# A helical minibinder on a Bacillota holin

The surface covered by this binder is largely helical, with aromatic and aliphatic patches bordered by charged side chains. It belongs to a holin from Bacillota, and the binder is a three-helix miniprotein. Every structure here is computed, and all statements about binding are inferred from those structures without any measurement.

Target sequence: MDFLQFFGYIRQFNADVAIIGAAVWGINLLLRKTLLKNLKKSKLATFLPFLLGALLYTAYAAAVSGPAGMDWNSALSAGITCGSLATVIQVVYEQFTTGDESVGMRAACIKALLADYGEISDETAVELEQAVTEENSDRALELLKEIAGEMMAGTLYSLLCRTLNSLSN

Starting binder: SEEEKEEEDKAEAMAAFFTLLLQQFGPDDPRVIKLLALFAFAAAKNKDNPSYREAFKKVLKFYLKRKSQ

The predicted pose of the binder on its target:
């Protein structure tokens, strides 16, 4: 399952932050299904991951180092980072559960990646996508030189290849 | 609306996390590349939401500046 692949990805960060961030995400998901269904929408639901992150990470740090031995400012900061990670996990979960990537979606990603260099036509984006997929570097670089110039074409080609391969795998 | 603010908060959190990873691991780290790709994918899926588009543009510009150094 694609979600297990994502968990392998987050394990590559700080293990404490990754594990606690995933726990925050799971707790928040459960609360949204049960307790928060009975409550009106509020700003509490938006800030809940950050509150849970702060609570769980400071409890973890106190358990490991003792309350007197821990840096409370660092623990609270790491807890907020856990809340941010839980939010990232939710965004990624939504992308994986909403369907498969299509050729049109890959072209849309290319337009997003090149947006600073101007509005890229759908036709050009599809042609770039095909050139990247076929590993036709000569054609891809030709198009990228027209869009962004010779200085950036190589960097952008490498970027497109790496990002699209990360999504397509 | 509440929905738009929630999406703005998500986009900002993702951008902040990306910036942290980029500063810590550099532009060639596969974890940084994977997150950039996921952010691009999210921006493409939410093309009608300016919060994702603007957040992604800032992040990509910062990434490319670091990559060129």
């Amino acid at each position: 399952m694609d979600f297990l692949q994502f968990f392998g990805y987050i394990r590559q960060f700080n293990a404490d932050v990754a594990i606690i961030g995933a726990a925050v995400w799971g707790i928040n998901l459960l609360l949204r299904k049960t307790l928060l269904k009975n409550l009106k929408k509020s700003k509490l639901a938006t800030f809940l991951p950050f509150l849970l992150g702060a609570l769980l990470y400071t409890a973890y740090a106190a358990a490991v180092s003792g309350p007197a031995g821990m840096d409370w400012n660092s623990a609270l900061s790491a807890g907020i980072t856990c809340g941010s990670l839980a939010t990232v996990i939710q965004v990624v979960y939504e992308q994986f559960t909403t369907g498969d990537e299509s050729v049109g979606m890959r072209a849309a990603c290319i337009k997003a990646l090149l947006a600073d260099y101007g509005e890229i036509s759908d036709e050009t984006a599809v042609e770039l996508e095909q050139a990247v997929t076929e590993e036709n570097s000569d054609r891809a670089l030709e198009l990228l030189k027209e869009i962004a110039g010779e200085m950036m074409a190589g960097t952008l080609y490498s970027l497109l290849c790496r990002t699209l391969n990360s999504l397509s795998n | 609306s509440e929905e738009e603010k929630e999406e703005e908060d998500k986009a900002e959190a993702m951008a902040a996390f990306f910036t942290l990873l980029l500063q810590q691991f550099g532009p060639d780290d596969p974890r940084v590349i994977k997150l950039l790709a996921l952010f691009a994918f999210a921006a493409a899926k939410n093309k009608d939401n300016p919060s994702y588009r603007e957040a992604f543009k800032k992040v990509l510009k910062f990434y490319l500046k670091r990559k060129s150094q």

Each variant is built on, and compared with, the best design so far, called the template. Replacements always refer to the binder.

## The second helix and its neighbours

What does I33L, an exchange of isomers early in helix 2, do? Prediction: binding is reduced. Ile33 rests against target Arg162, whereas the leucine variant has no reliable placement on the target. The two side chains are equal in size, so the position of the branch may matter.

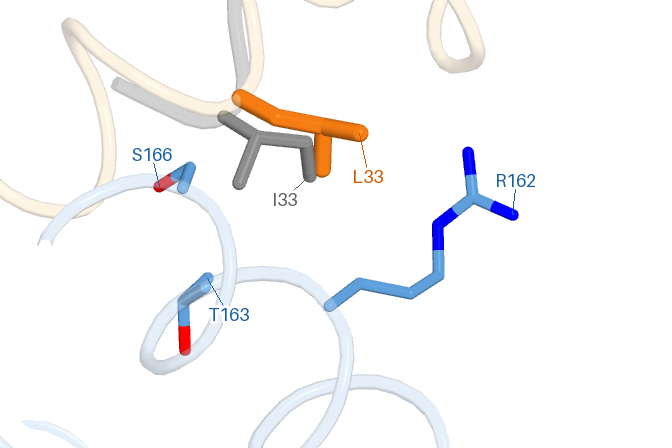
I33L near target Arg162, Thr163 and Ser166, with the old side chain gray, the new one orange and target residues blue. These views use one predicted model apiece and draw its polar contacts as dashes; the description keeps to bonds found in a majority of the models.

How does the opposite exchange, L38I, fare further along the helix? Prediction: the modelled interaction gets stronger. Leu38 lies against target Phe6 and Val92; isoleucine keeps Phe6 and trades Val92 for Met1, perhaps fitting this nonpolar patch better. Elsewhere, binder Lys57 gains a salt bridge to target Asp116. This variant becomes the template.

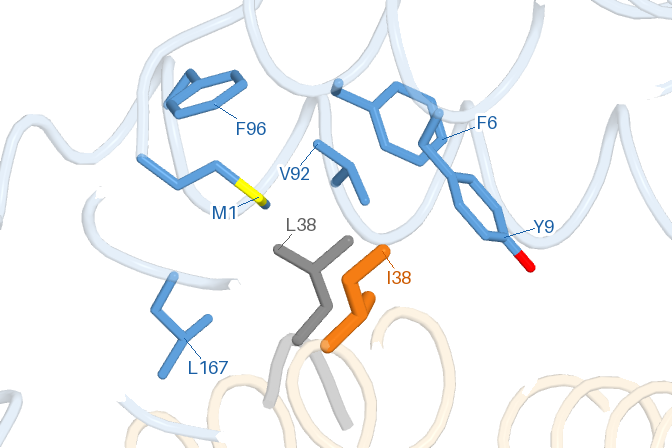
L38I among target Met1, Phe6, Tyr9, Val92, Phe96 and Leu167.

What follows from A37G with K45R, both in helix 2? Prediction: the pair weakens binding. Without the methyl group of Ala37, contact with target Thr163 and Leu167 nearly vanishes. Arg45 lies along target Gln95 and Met105 as lysine does, but its hydrogen bond moves from the backbone of Gln95 to that of Gly99. Lost packing is a plausible cause, though either replacement could contribute.

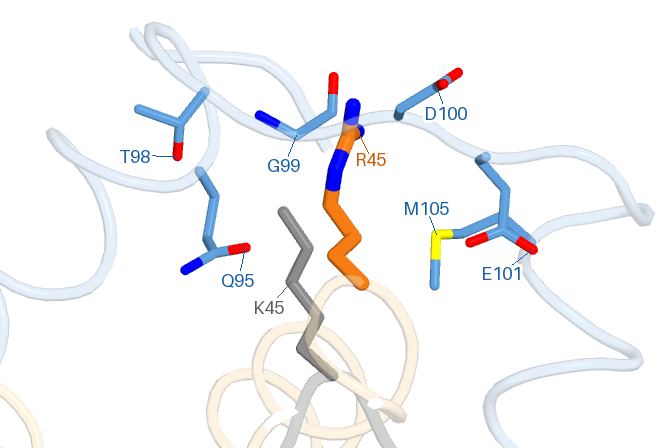
K45R beside target Gln95, Gly99 and Met105.

And E2Y, at the start of helix 1, with R31D in helix 2? Prediction: this variant is less likely to bind. Glu2 only grazes target Lys41, and Tyr2 finds no lasting partner. Arg31 lies on target Tyr9 and makes a backbone hydrogen bond with it. The variant adopts a different pose, with Asp31 against target Leu29 and salt-bridged to target Lys33, so that new bridge comes at the expense of the original arrangement.

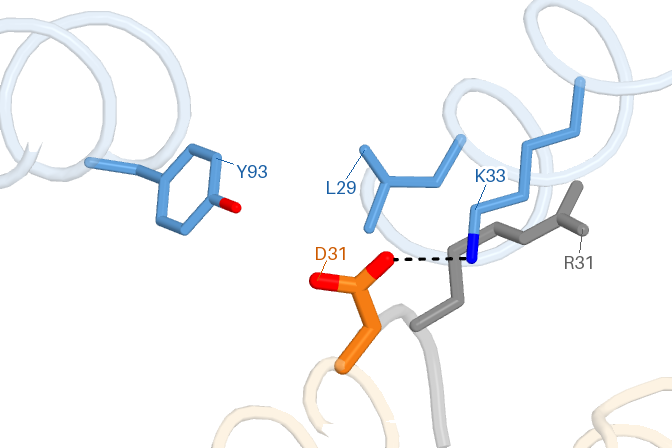
R31D with target Leu29, Lys33 and Tyr93, the old binder laid onto the new pose.

## Helix 3 and the surface around target Arg162

What happens when K34E in helix 2 joins F56Y in helix 3? Prediction: binding is greatly reduced. In the template, Lys34 packs against target Tyr9 and Ser166 and hydrogen-bonds to the Ser166 backbone, while Phe56 covers target Ala112 and Leu113. The variant has no dependable pose. Glutamate cannot donate that hydrogen bond, and tyrosine brings a hydroxyl to a nonpolar patch; either may be costly.

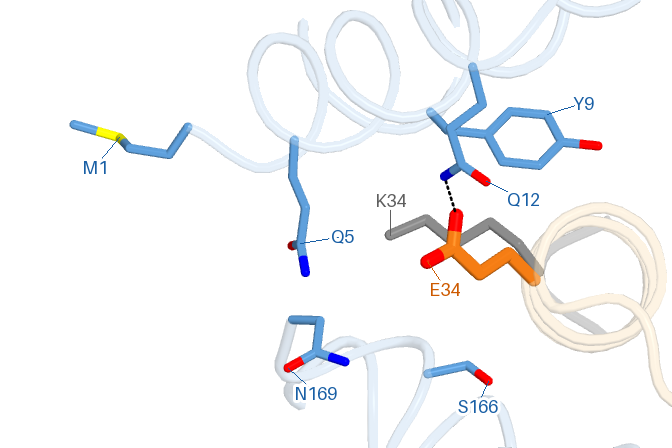
K34E near target Tyr9, Ser166 and Asn169.

What is the effect of K67L, near the end of helix 3? Prediction: the replacement is damaging. Lys67 sits close to the similarly charged target Arg162. Leucine removes that repulsion and hardly meets the arginine, which gains hydrogen bonds to binder Tyr63 and the backbone of binder Pro27. These changes look favorable, so the contacts leave the result unexplained.

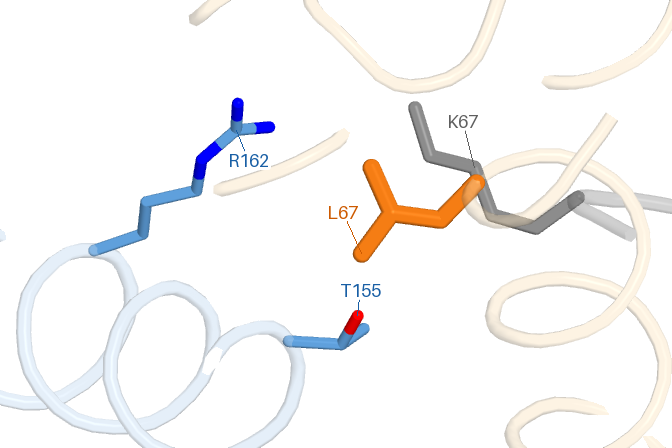
L67 in place of lysine, the K67L replacement, beside target Thr155 and Arg162.

Back in helix 2, how does I33V compare? Prediction: the modelled interaction gets weaker. Valine still lies against target Arg162, but binder Lys57 loses its packing against target Asp116. With both leucine and valine falling short, this position may need the length and the early branch of isoleucine together.

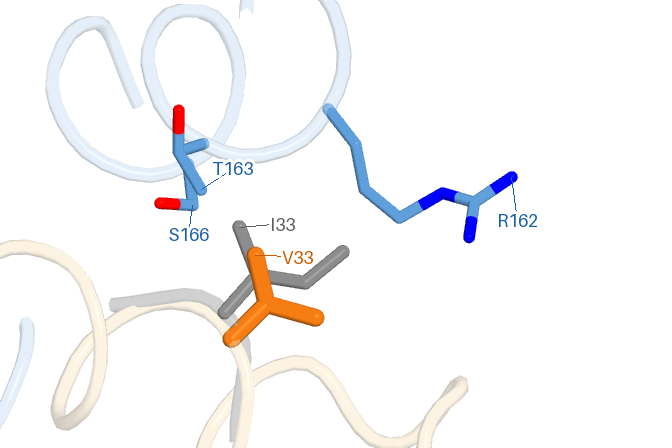
I33V with target Arg162, Thr163 and Ser166.

What of E2Y paired with L64H in helix 3? Prediction: binding is essentially unchanged, and the template stays. Tyr2 settles against target Ser42. His64 skims target Leu156 and Leu159, much as leucine skims Thr155 and Leu159. Binder Ile33 gains target Thr163, while binder Lys57 loses its bridge to Asp116. Tolerance of Tyr2 here suggests, without proving it, that R31D drives the earlier change of pose.

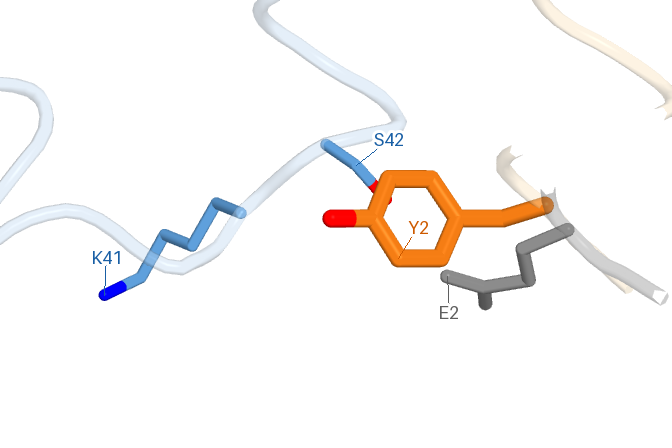
E2Y near target Lys41 and Ser42.

How does D28P, in the loop before helix 2, work alongside L64F? Prediction: the pair is severely damaging. The template's Asp28 forms a salt bridge with target Arg162, while Leu64 is at the fringe of the interface. No convincing pose emerges for the variant. Proline removes the charge and constrains the loop, and phenylalanine adds bulk, but their effects cannot be separated.

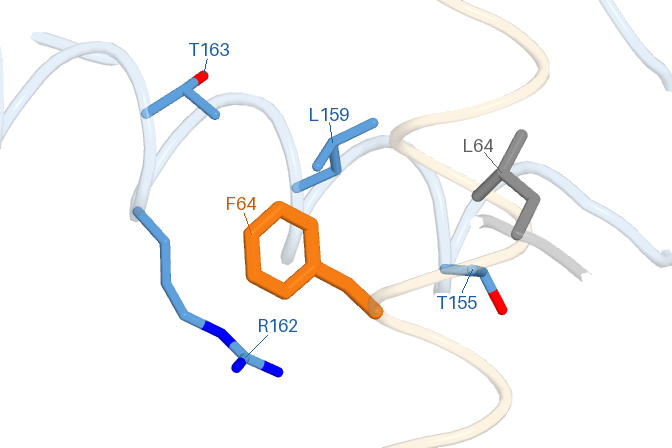
L64F near target Thr155, Leu159, Arg162 and Thr163, the variant laid onto the earlier design's pose.

What about L60K and Y63I, together in helix 3? Prediction: the variant is far less likely to bind. Leu60 and Tyr63 normally cover target Leu113 and Leu159, respectively, and with both replaced the model cannot place the binder reliably. A charge facing one leucine and a smaller side chain facing the other probably suit this greasy surface poorly.

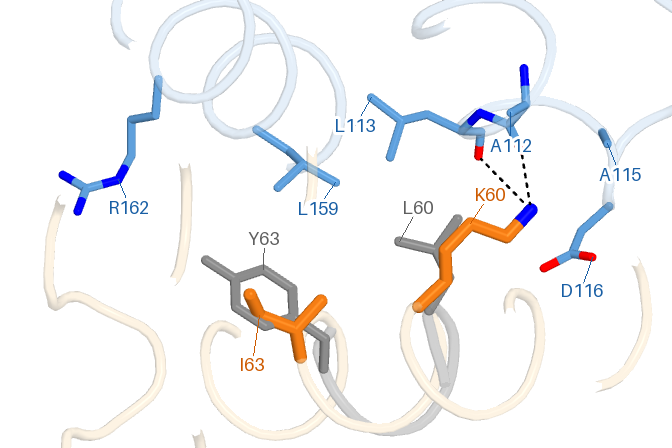
L60K and Y63I with target residues including Leu113 and Leu159.

## The faces of helices 1 and 2

What do two glutamates, M14E in helix 1 and K45E in helix 2, bring? Prediction: they weaken binding sharply. Met14 packs against target Val88 and Val91, and Lys45 lies along target Gln95 and Met105, hydrogen-bonding to the Gln95 backbone. The variant's placement is uncertain. One carboxylate would face valines and the other an acidic loop of the target, so both are suspect.

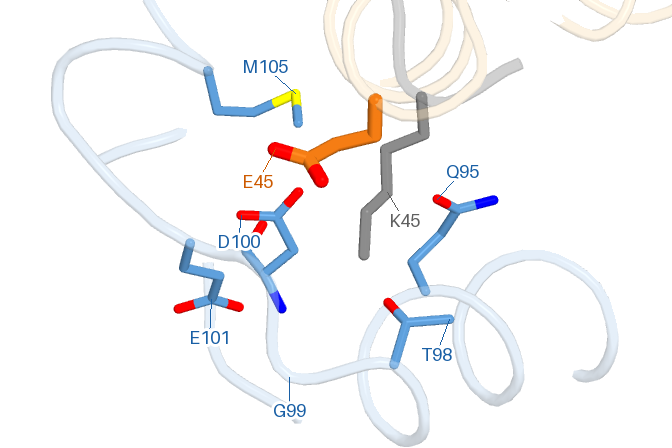
K45E near target Gln95, Asp100, Glu101 and Met105, the variant laid onto the earlier design's pose.

How do L20R in helix 1 and L35M in helix 2 fare? Prediction: binding is greatly improved. Leu20 has no consistent partner, but arginine reaches the hydroxyl-bearing target Ser77 and Thr81 and hydrogen-bonds to them. Met35 packs against target Tyr9 and Val88, which leucine only brushes. Binder Ile33 also gains target Thr163, and binder Phe41 exchanges target Gln95 for Asp100. Longer reach may help at both replaced positions, and the pair enters the template.

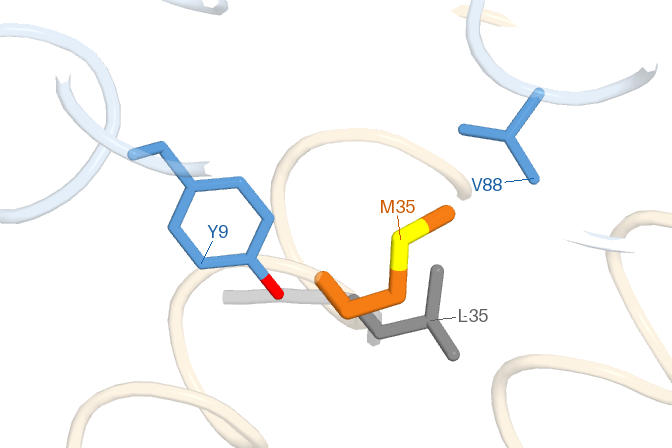
L35M beside target Tyr9 and Val88.

What comes of L36I with F41M, both in helix 2? Prediction: the pair is tolerated, with no clear gain, and is not carried forward. Ile36 adds target Leu159 to the existing contact with Thr163. Met41 keeps phenylalanine's nonpolar partners, target Phe96, Met105, Cys109 and Leu167, but not Asp100. Binder Lys34 gains target Met1, while binder Lys45 loses its salt bridge to Asp100 and Tyr63 leaves Leu159. Gains and losses may cancel.

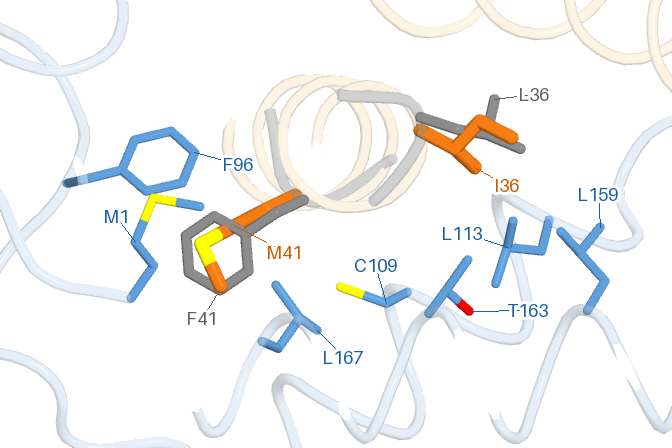
F41M and L36I among target Phe96, Cys109, Leu159, Thr163 and Leu167.

## The loops and the packing between them

What if the loops flanking helix 2 receive D28E and N46Q, each longer by one methylene? Prediction: binding is reduced. Glu28 retains the salt bridge and backbone hydrogen bond with target Arg162. Gln46, however, loses the hydrogen bond that asparagine makes to target Gln95. That is the clearest loss, although this variant does not isolate it.

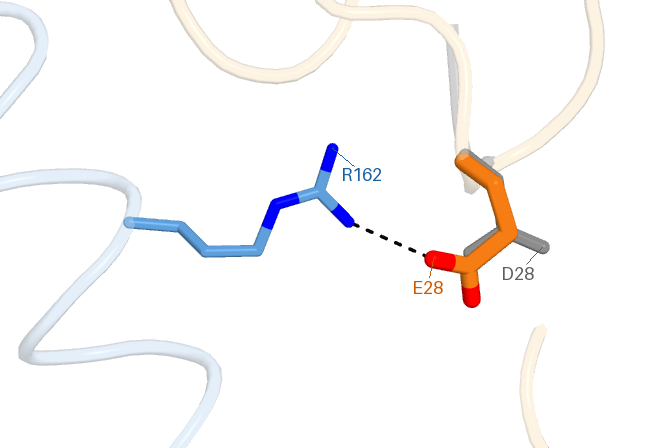
D28E beside target Arg162.

Where does R20V in helix 1, combined with K45E in helix 2, lead? Prediction: the modelled interaction gets much weaker. Valine cannot make arginine's hydrogen bonds to target Ser77 and Thr81, and scarcely reaches Thr81. Glu45 keeps target Met105 but gives up Gln95 and the salt bridge to Asp100. Binder Phe41 also loses target Leu167. Both variants containing K45E fare poorly, consistent with charge repulsion, though each carries a second replacement.

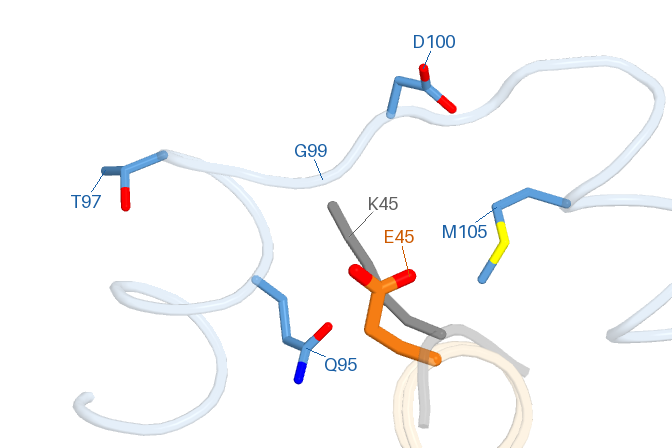
K45E with target Gln95, Asp100 and Met105.

What results from E6D in helix 1 together with the reversion M35L? Prediction: the variant is less likely to bind. Asp6 bridges to target Lys41 instead of Arg32 and is no longer close to the like-charged Glu94. Leu35 keeps target Val88 but loses Tyr9, as does binder Ile38, which gains Val92. Binder Lys10 and Phe17 also lose target Thr87 and Thr81, respectively. The shorter side chains may loosen the surrounding packing.

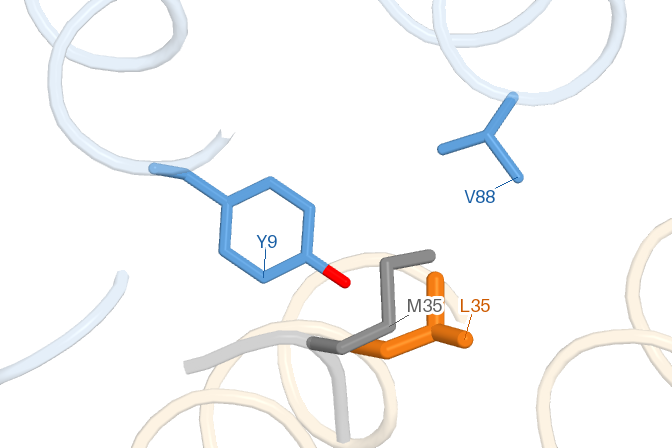
M35L near target Tyr9 and Val88.

And what of F39M with F41M in helix 2? Prediction: the pair is advantageous. Position 39 has no persistent target contact with either side chain, and Met41 meets the same target residues as phenylalanine: Phe96, Asp100, Met105, Cys109 and Leu167. Binder Lys45 gains packing against Phe96 and Asp100, and binder Glu6 is no longer close to target Glu94. Since F41M gives no gain alongside L36I, the benefit may involve Met39 indirectly, but the contacts do not settle this. The variant becomes the template.

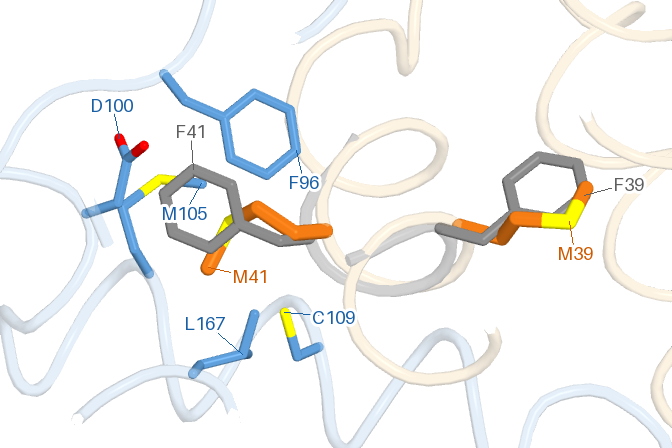
F41M and F39M with target Phe96, Asp100, Met105, Cys109 and Leu167.

## What this surface asks of a binder

The best design carries L20R, L35M, L38I, F39M and F41M. It has a confidently modelled interface and is predicted to bind far better than the starting binder.

Final binder: SEEEKEEEDKAEAMAAFFTRLLQQFGPDDPRVIKMLAIMAMAAAKNKDNPSYREAFKKVLKFYLKRKSQ

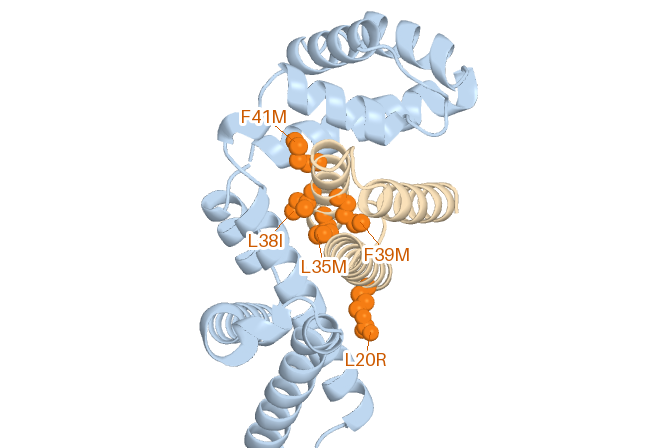
The whole final complex, with the target pale blue, the binder pale orange and side chains that differ from the start as orange spheres.

The predictions favor a broad nonpolar face. On helix 1, binder Met14 and Phe17 cover the target's Val88 region. On helix 2, Met35, Ala37, Ile38 and Met41 meet target Val88, Leu167, Phe6 and Cys109, respectively. On helix 3, Phe56, Leu60 and Tyr63 cover target Leu113 and Leu159. Shape appears to matter, since isoleucine is preferred to leucine at both 33 and 38, and to valine at 33.

Around that face, the predictions favor polar groups within reach of a partner: binder Arg20 for target Ser77 and Thr81, Arg31 and Lys34 for the backbone around Tyr9 and Ser166, Lys45 for Asp100, Asn46 for Gln95, and Asp28 beside Arg162. They also favor keeping Lys67 despite its positive neighbour. Although the evidence comes from paired replacements, they argue against acidic side chains at 14, 31, 34 and 45, proline at 28, glycine at 37, and charge on helix 3 where it faces target Leu113.